Mutating a Minibinder Against a Ccm Domain Protein

The target is a Ccm domain protein from Enterobacteriaceae.

Target sequence: MNYDVVDGQKVPQKEIRGNETIHGMYQGSVNVIEGQLTILGILQGSLHVSTGTKVIVIGKHQGSVSVESGALVIVEGGLQGSSHIHPDATIIVEPTGHLCGSLNNQGVLVVRGMFGGAKSGNGVIHLEGQGFIKQPRIENGVHYYDF

Starting binder: DDSLNVVEIYDEEEDEWVSINVYFEDGELVRLIYDDENGYDIDPDLYYVEDGEVYFYFQGRWVKLR

A model of the two together, with the target as the first chain:
């Protein structure tokens, strides 16, 4: 059982154990335990994607995402925060999609759209179609990505 | 129109890059996220807006985000 701390209190994190869609704004952490989550609106909070599960981001995710081995995240809209791809996990950024923010990649990132941010890890990045990696503008050692 | 600026600063104390995500709607700052583990907006005392530019307080200095 995972918890957020809100105003000094433990609040249980949302668990997905089937197929569910976020339509509006949701602020809080989400654990996808079984099945599939579709984000049509905006998720503002941490997102944990367990082995064998799938997330489709059509709207926006503003927060961290952790993708476990054997899990899949498909980005048609925006991942806007830090991302961690575990070994044997996959994020696919579709042509309309943007991955914006830092990336620790120990699995596979497929970019058919755009990725911009610092990266680490020994995973593979595949550029497909018109996919590209956005370069930052650098001023005084600070890296700027304008999306 | 909505826009996003991602600003990355090297944290020499932790030997890592940190990201600040700056969100705009119709030219107005609507959200600023640093340390996004829980997805909460940052303390408003850590940033200010002046003449359409956004400044963020980081380790004793103000960093221009936009």
């Amino acid at each position: 059982m995972n918890y957020d701390v809100v105003d000094g209190q433990k609040v249980p994190q949302k668990e997905i154990r089937g197929n569910e869609t976020i339509h509006g704004m949701y602020q809080g952490s989400v654990n996808v335990i079984e099945g599939q989550l579709t984000i049509l609106g905006i998720l503002q909070g941490s997102l944990h994607v367990s082995t064998g599960t799938k997330v489709i981001v059509i709207g926006k995710h503003q927060g961290s995402v952790s993708v476990e081995s054997g899990a899949l995240v498909i980005v048609e809209g925006g991942l806007q925060g830090s991302s961690h791809i575990h070994p044997d996990a996959t994020i696919i950024v579709e042509p309309t999609g943007h991955l914006c923010g830092s990336l620790n990649n120990q699995g596979v990132l497929v970019v058919r759209g755009m990725f911009g941010g610092a990266k680490s890890g020994n995973g593979v990045i595949h550029l497909e179609g018109q996919g590209f990696i956005k370069q930052p503008r650098i001023e005084n050692g600070v890296h700027y990505y304008d999306f | 129109d909505d826009s996003l600026n991602v600003v990355e600063i090297y944290d020499e104390e932790e030997d890592e890059w940190v990201s600040i995500n700056v969100y705009f709607e119709d030219g107005e700052l609507v959200r600023l996220i640093y340390d996004d583990e829980n997805g909460y907006d940052i303390d408003p005392d850590l940033y200010y807006v002046e003449d359409g530019e956004v400044y963020f307080y980081f380790q004793g200095r103000w960093v221009k985000l936009r």

Every structure and outcome here is a computed prediction, and none comes from a binding measurement.

What happens if the starting binder takes the mutations V7H, W17H and D36N?

Prediction: This step strongly destabilizes the complex. In the starting binder, V7 on strand 1 rests against target Y144, and W17 on strand 2 against target A118 and H143. Polar histidines may replace that hydrophobic packing poorly, but the mutant has no reliable placement to inspect.

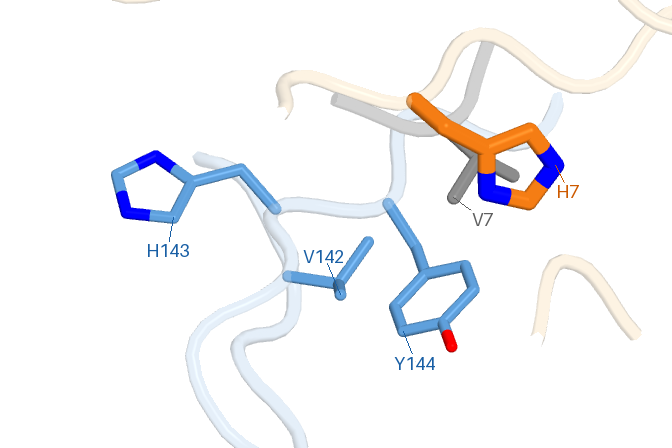
V7H beside target V142, H143 and Y144, with the old side chain gray, the new one orange and target residues blue. In every panel, a dashed line is a polar contact in that particular model; some don't hold up in repeat predictions, and the text doesn't count them.

How does the starting design respond to V7M, Y40R and K64H?

Prediction: The complex is again greatly destabilized, and its geometry is uncertain. Originally, binder Y40 lies against target Q27, while V7 and the backbone of K64 both meet target Y144. Disturbing the surroundings of that target tyrosine may be costly.

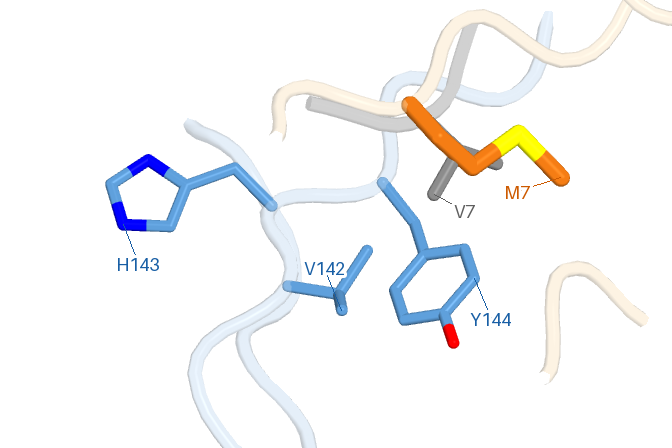
V7M near target V142, H143 and Y144.

What about N5K, V6I, G39D and V63I, also on the starting design?

Prediction: Together they stabilize the complex, giving the best design so far. K5 forms a salt bridge with target D146, which N5 only grazed. In a loop, G39's backbone hydrogen bond to target Q44 gives way to an aspartate that sits against target G63 and S64, bonding to the serine's side chain and backbone. Nearby, binder D35 gains hydrogen bonds to target S82 and S102. Both isoleucines keep the valines' contacts, so the new polar interactions are the likelier explanation.

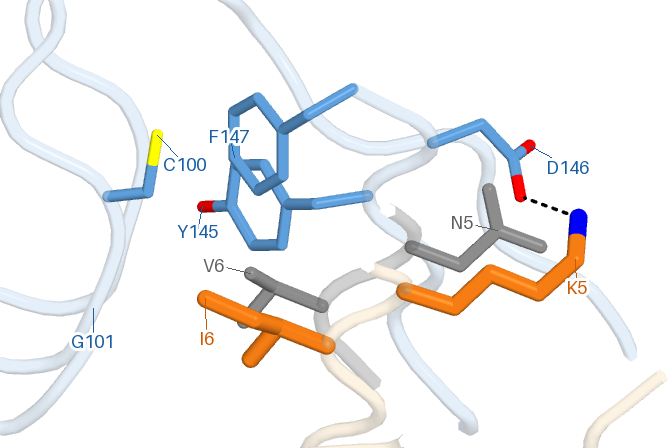
V6I and N5K with target C100, G101, Y145, D146 and F147.

With those mutations carried forward, what do D2S, Y23F and Y34F do?

Prediction: They destabilize the complex. S2 cannot keep D2's salt bridge to target K60. On strand 2, F23 still leans on target Q62 but lacks the hydroxyl that bonded to the backbone of target Q80. Either loss could matter, while position 34 stays off the interface.

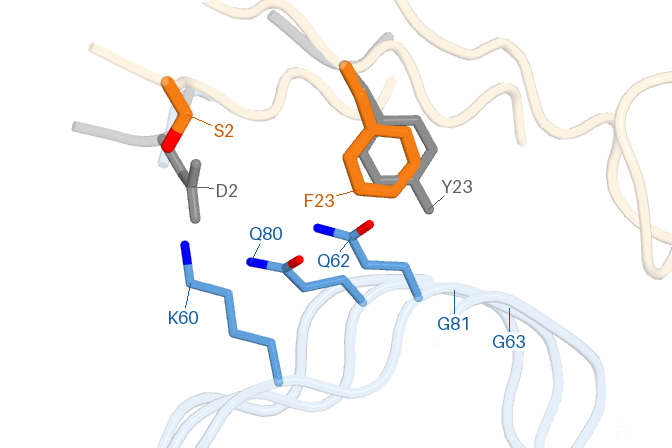
Y23F and D2S with target K60, Q62 and Q80.

Suppose we make D2E, V18D, L32F and I63V instead?

Prediction: This combination destabilizes the complex. E2 preserves the salt bridge to target K60, and position 63 on strand 6 moves from target V142 to Y144. Positions 18 and 32 have no lasting target contact, so any effect there is presumably indirect. Binder D35 also lets go of target S82.

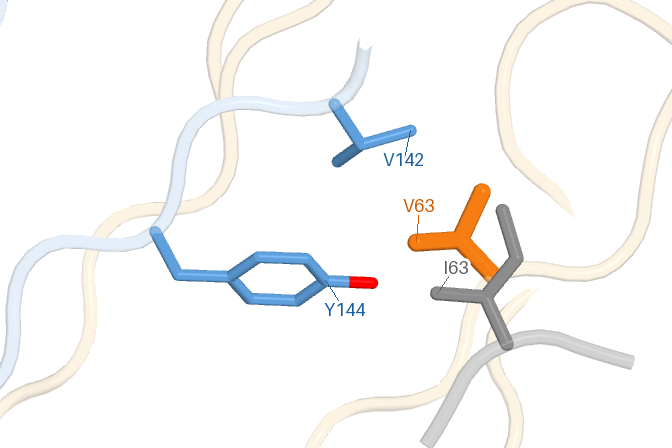
I63V with target V142 and Y144.

Where do V22L, L46D and E53Y take us?

Prediction: They stabilize the complex and join the best design so far. These positions, on strand 2, a loop and strand 5, make no persistent target contact before or after, and binder I63 loses its packing against target V142. The contacts do not explain this gain.

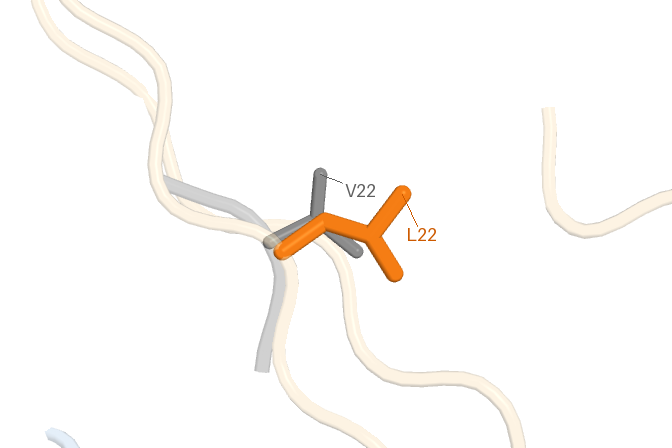
V22L, with no target residue close enough to draw.

Building on that design, what follows from I6F, D39Y and L65M?

Prediction: The complex is severely destabilized, with no dependable binding arrangement. I6 had fitted against target Y145 and F147, D39 had bonded to target S64, and L65 had only brushed target Y144. Aromatic rings may be too bulky at 6 or 39.

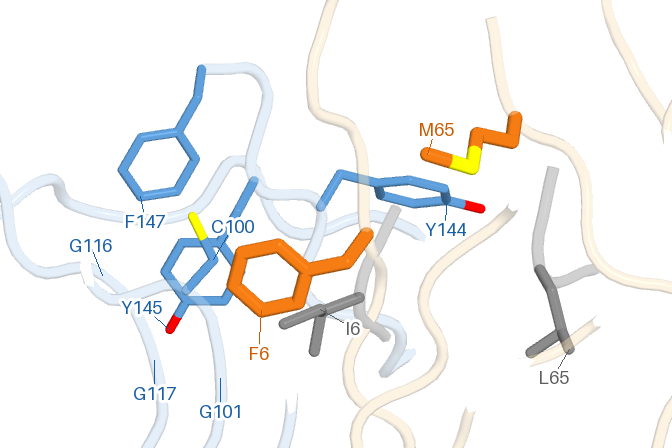
I6F and L65M with target C100, Y144, Y145 and F147.

How would S19M, Y23L, D39S and L65F fare?

Prediction: They strongly destabilize the complex, and the binder shifts. M19 touches target S102 without serine's hydrogen bond, L23 loses the bond to target Q80, and S39 loses those to target S64. F65 has no regular partner. The loss of polar anchors plausibly lets the binder slide.

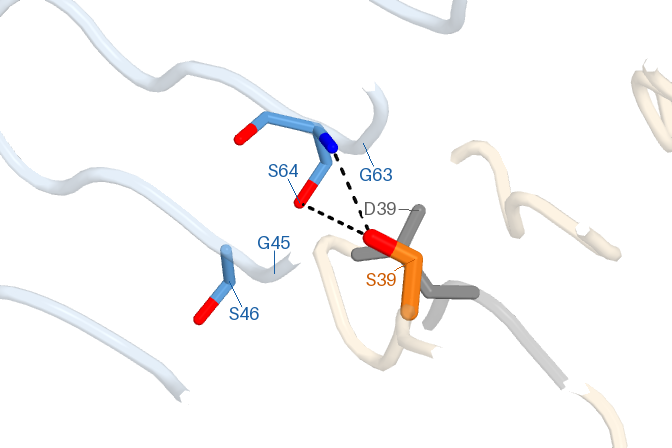
D39S with target G45, S46, G63 and S64.

And if D39S comes with L4G and Y23N?

Prediction: Here too the complex is heavily destabilized. Glycine removes the strand 1 leucine that nestled among target Q80, C100 and F147. The binder moves, and S39 is no longer at target S64. N23 finds a hydrogen bond to target Q62, apparently too little to compensate.

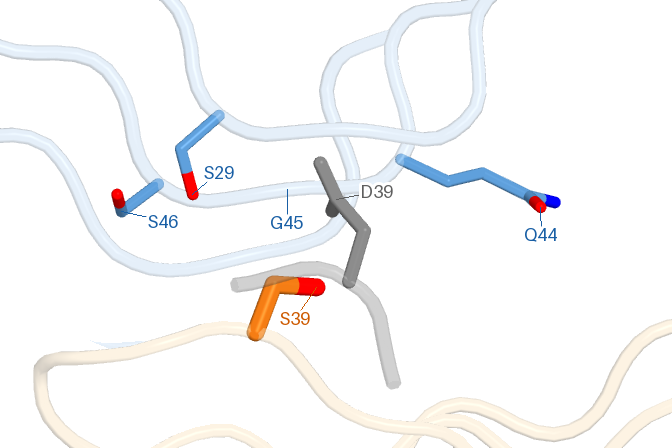
D39S near target S29, Q44, G45 and S46, with the old binder laid onto the new pose.

What should we expect from D2S, I6V, D39N and Q59N?

Prediction: The step destabilizes the complex. S2 bonds to target K60, V6 keeps its backbone pairing with target Y145, and N59 stays clear. N39 reaches target S46 and holds the backbone of target S64 but loses that serine's side chain, suggesting that a carboxylate suits this site better than an amide.

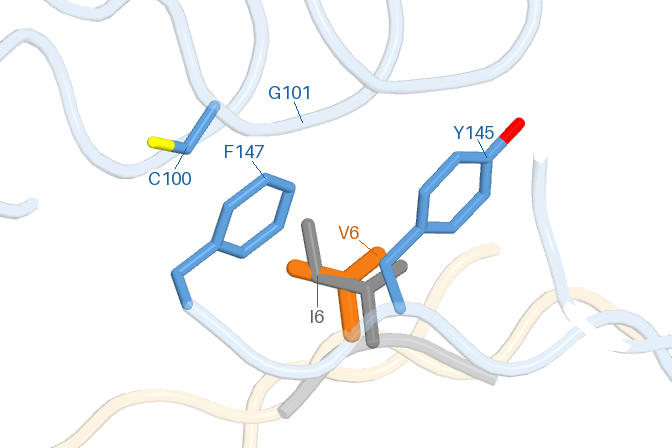
I6V with target C100, G101, Y145 and F147.

What is the effect of I6T, W17T and E37H?

Prediction: A large destabilization of the complex results. T6 retains the backbone bond to target Y145 but stops packing against it. The small T17 meets target A118 instead of H143, and H37 loses the backbone hydrogen bond E37 made to target S64. Thinner packing and a looser loop may both contribute.

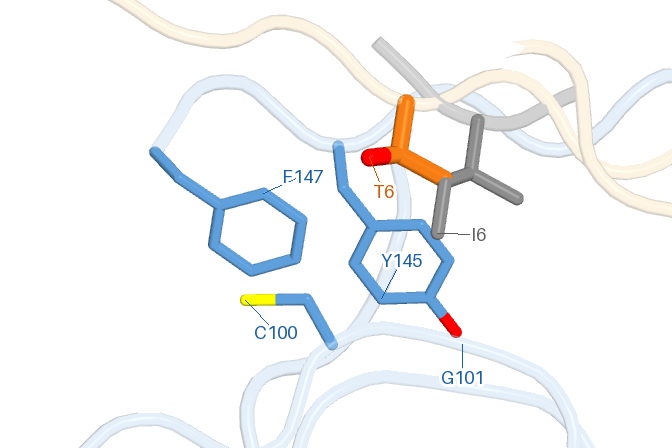
I6T with target C100, G101, Y145 and F147.

Which way do N21R, D35K and L65V move the balance?

Prediction: Stability is essentially unchanged, and the mutations are not kept. K35 abandons aspartate's hydrogen bonds to target S82 and S102, while V65 remains marginal. However, R21 settles against target G81, and binder R66 gains a salt bridge with target E139, perhaps offsetting the loss.

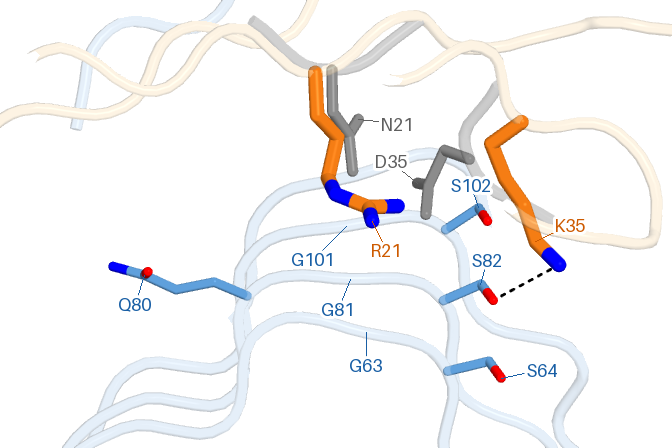
D35K and N21R with target G81, S82 and S102.

What comes of combining L4K, D35T and D39S?

Prediction: They destabilize the complex sharply, and the binder cannot be placed with confidence. A charge replaces the leucine beside target C100 and F147, and the loop aspartates that bonded to target S64, S82 and S102 are gone. Their individual costs cannot be separated.

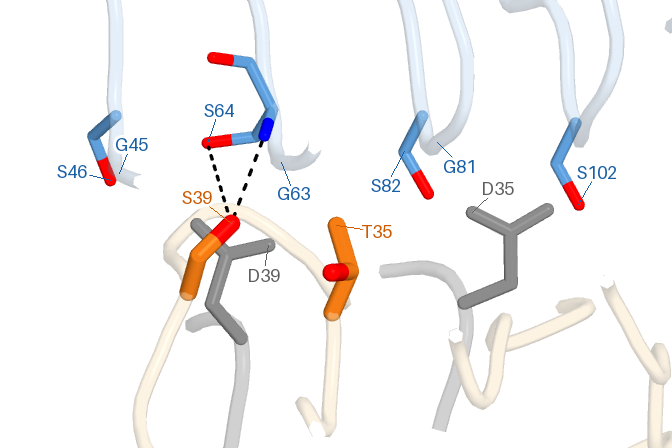
D39S and D35T with target S64, S82 and S102.

What if strand 2 receives W17N, S19L and Y23Q?

Prediction: The complex is greatly destabilized, and the binder changes position. N17 loses tryptophan's contact with target H143. L19 and Q23 still touch target S102 and Q62, respectively, but the hydrogen bonds from these positions disappear. The original side chains probably help align the binder.

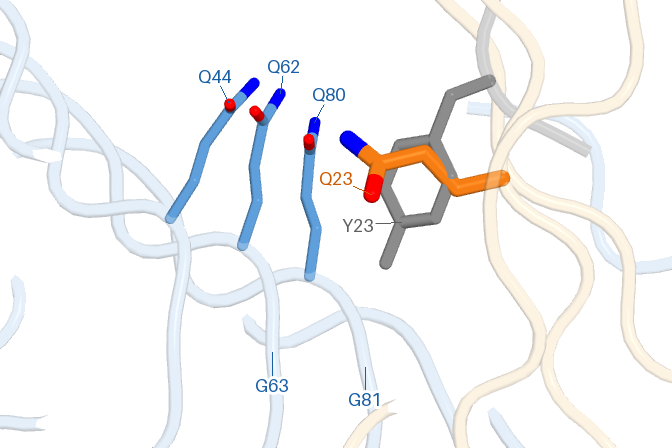
Y23Q with target Q44, Q62 and Q80.

How do I6V, Q59K and R66N compare with the best design so far?

Prediction: They stabilize the complex and are carried forward. V6 makes the same contacts as isoleucine with target Y145 and F147, K59 stays off the interface, and terminal N66 merely skims target Y144. The contacts offer no clear cause, and I6V also appeared in a destabilizing step, so it cannot be credited alone.

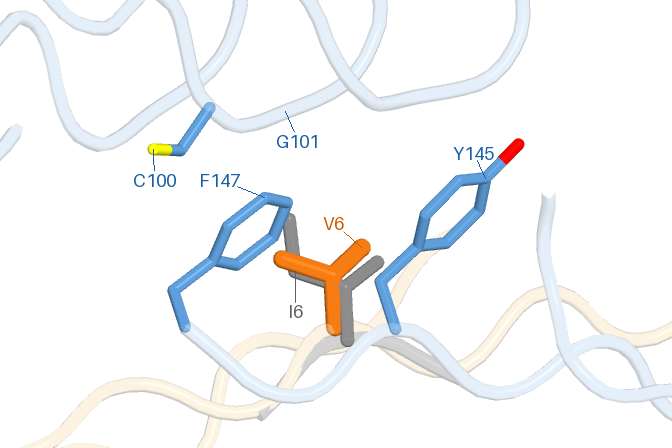
I6V beside target C100, G101, Y145 and F147.

From there, what do R31Y, L32Y and N66R bring?

Prediction: They strongly destabilize the complex. R31 had only grazed target Q62, neither tyrosine on strand 3 engages the target, and R66 scarcely reaches target R137. The harm may be indirect, since binder E8, D36 and D39 lose hydrogen bonds to target A118, S82 and S64, respectively.

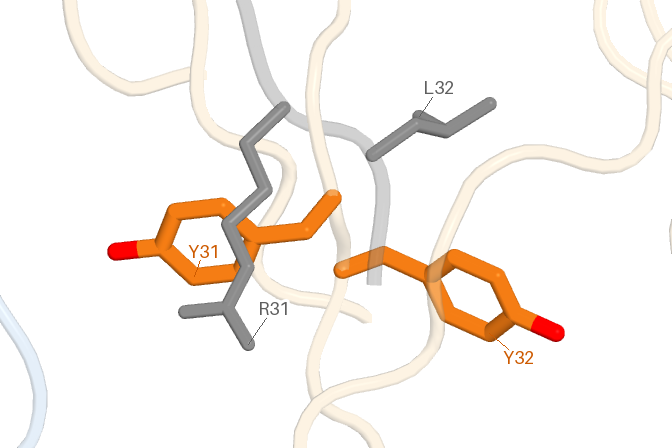
R31Y and L32Y, with the old binder laid onto the new pose and no target residue close enough to draw.

The best design overall carries N5K, V22L, G39D, L46D, E53Y, Q59K, V63I and R66N, with position 6 back at valine. Its complex is predicted to be far more stable than the starting one.

Final binder: DDSLKVVEIYDEEEDEWVSINLYFEDGELVRLIYDDENDYDIDPDDYYVEDGYVYFYFKGRWIKLN

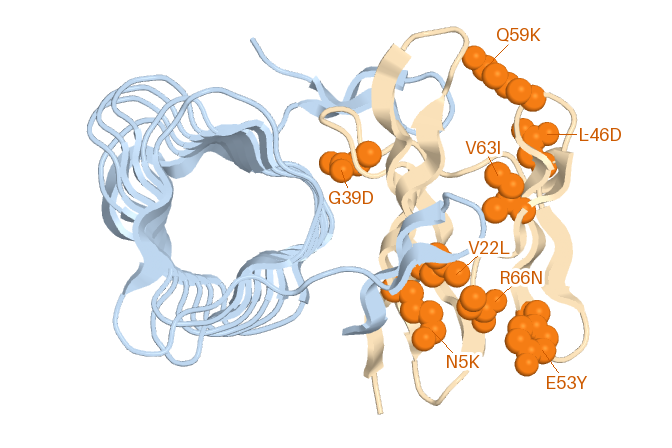
The final complex, with the target pale blue, the binder pale orange and side chains that differ from the start as orange spheres.

So what does this target want from a binder? The predictions favor a first strand whose backbone pairs with target H143, Y145 and F147 through binder E8, V6 and L4. That strand carries moderately sized hydrophobic side chains at 4, 6 and 7, plus a lysine at 5 facing target D146. On strand 2, they favor tryptophan at 17 against target H143 and tyrosine at 23, offering a ring to target Q62 and a hydroxyl to target Q80. Binder I63 and the K64 backbone add contacts with target V142 and Y144.

In the binder's loop, they favor aspartate at 39 for target S64. Aspartate at 35 suits target S82 and S102, though its loss is tolerated in a step that adds other contacts. The changes to avoid, all judged in combination, are replacing D39, removing the hydroxyl or ring at 23, shrinking W17, swapping out L4 or V7, putting an aromatic or polar residue at 6, and placing tyrosines at 31 and 32.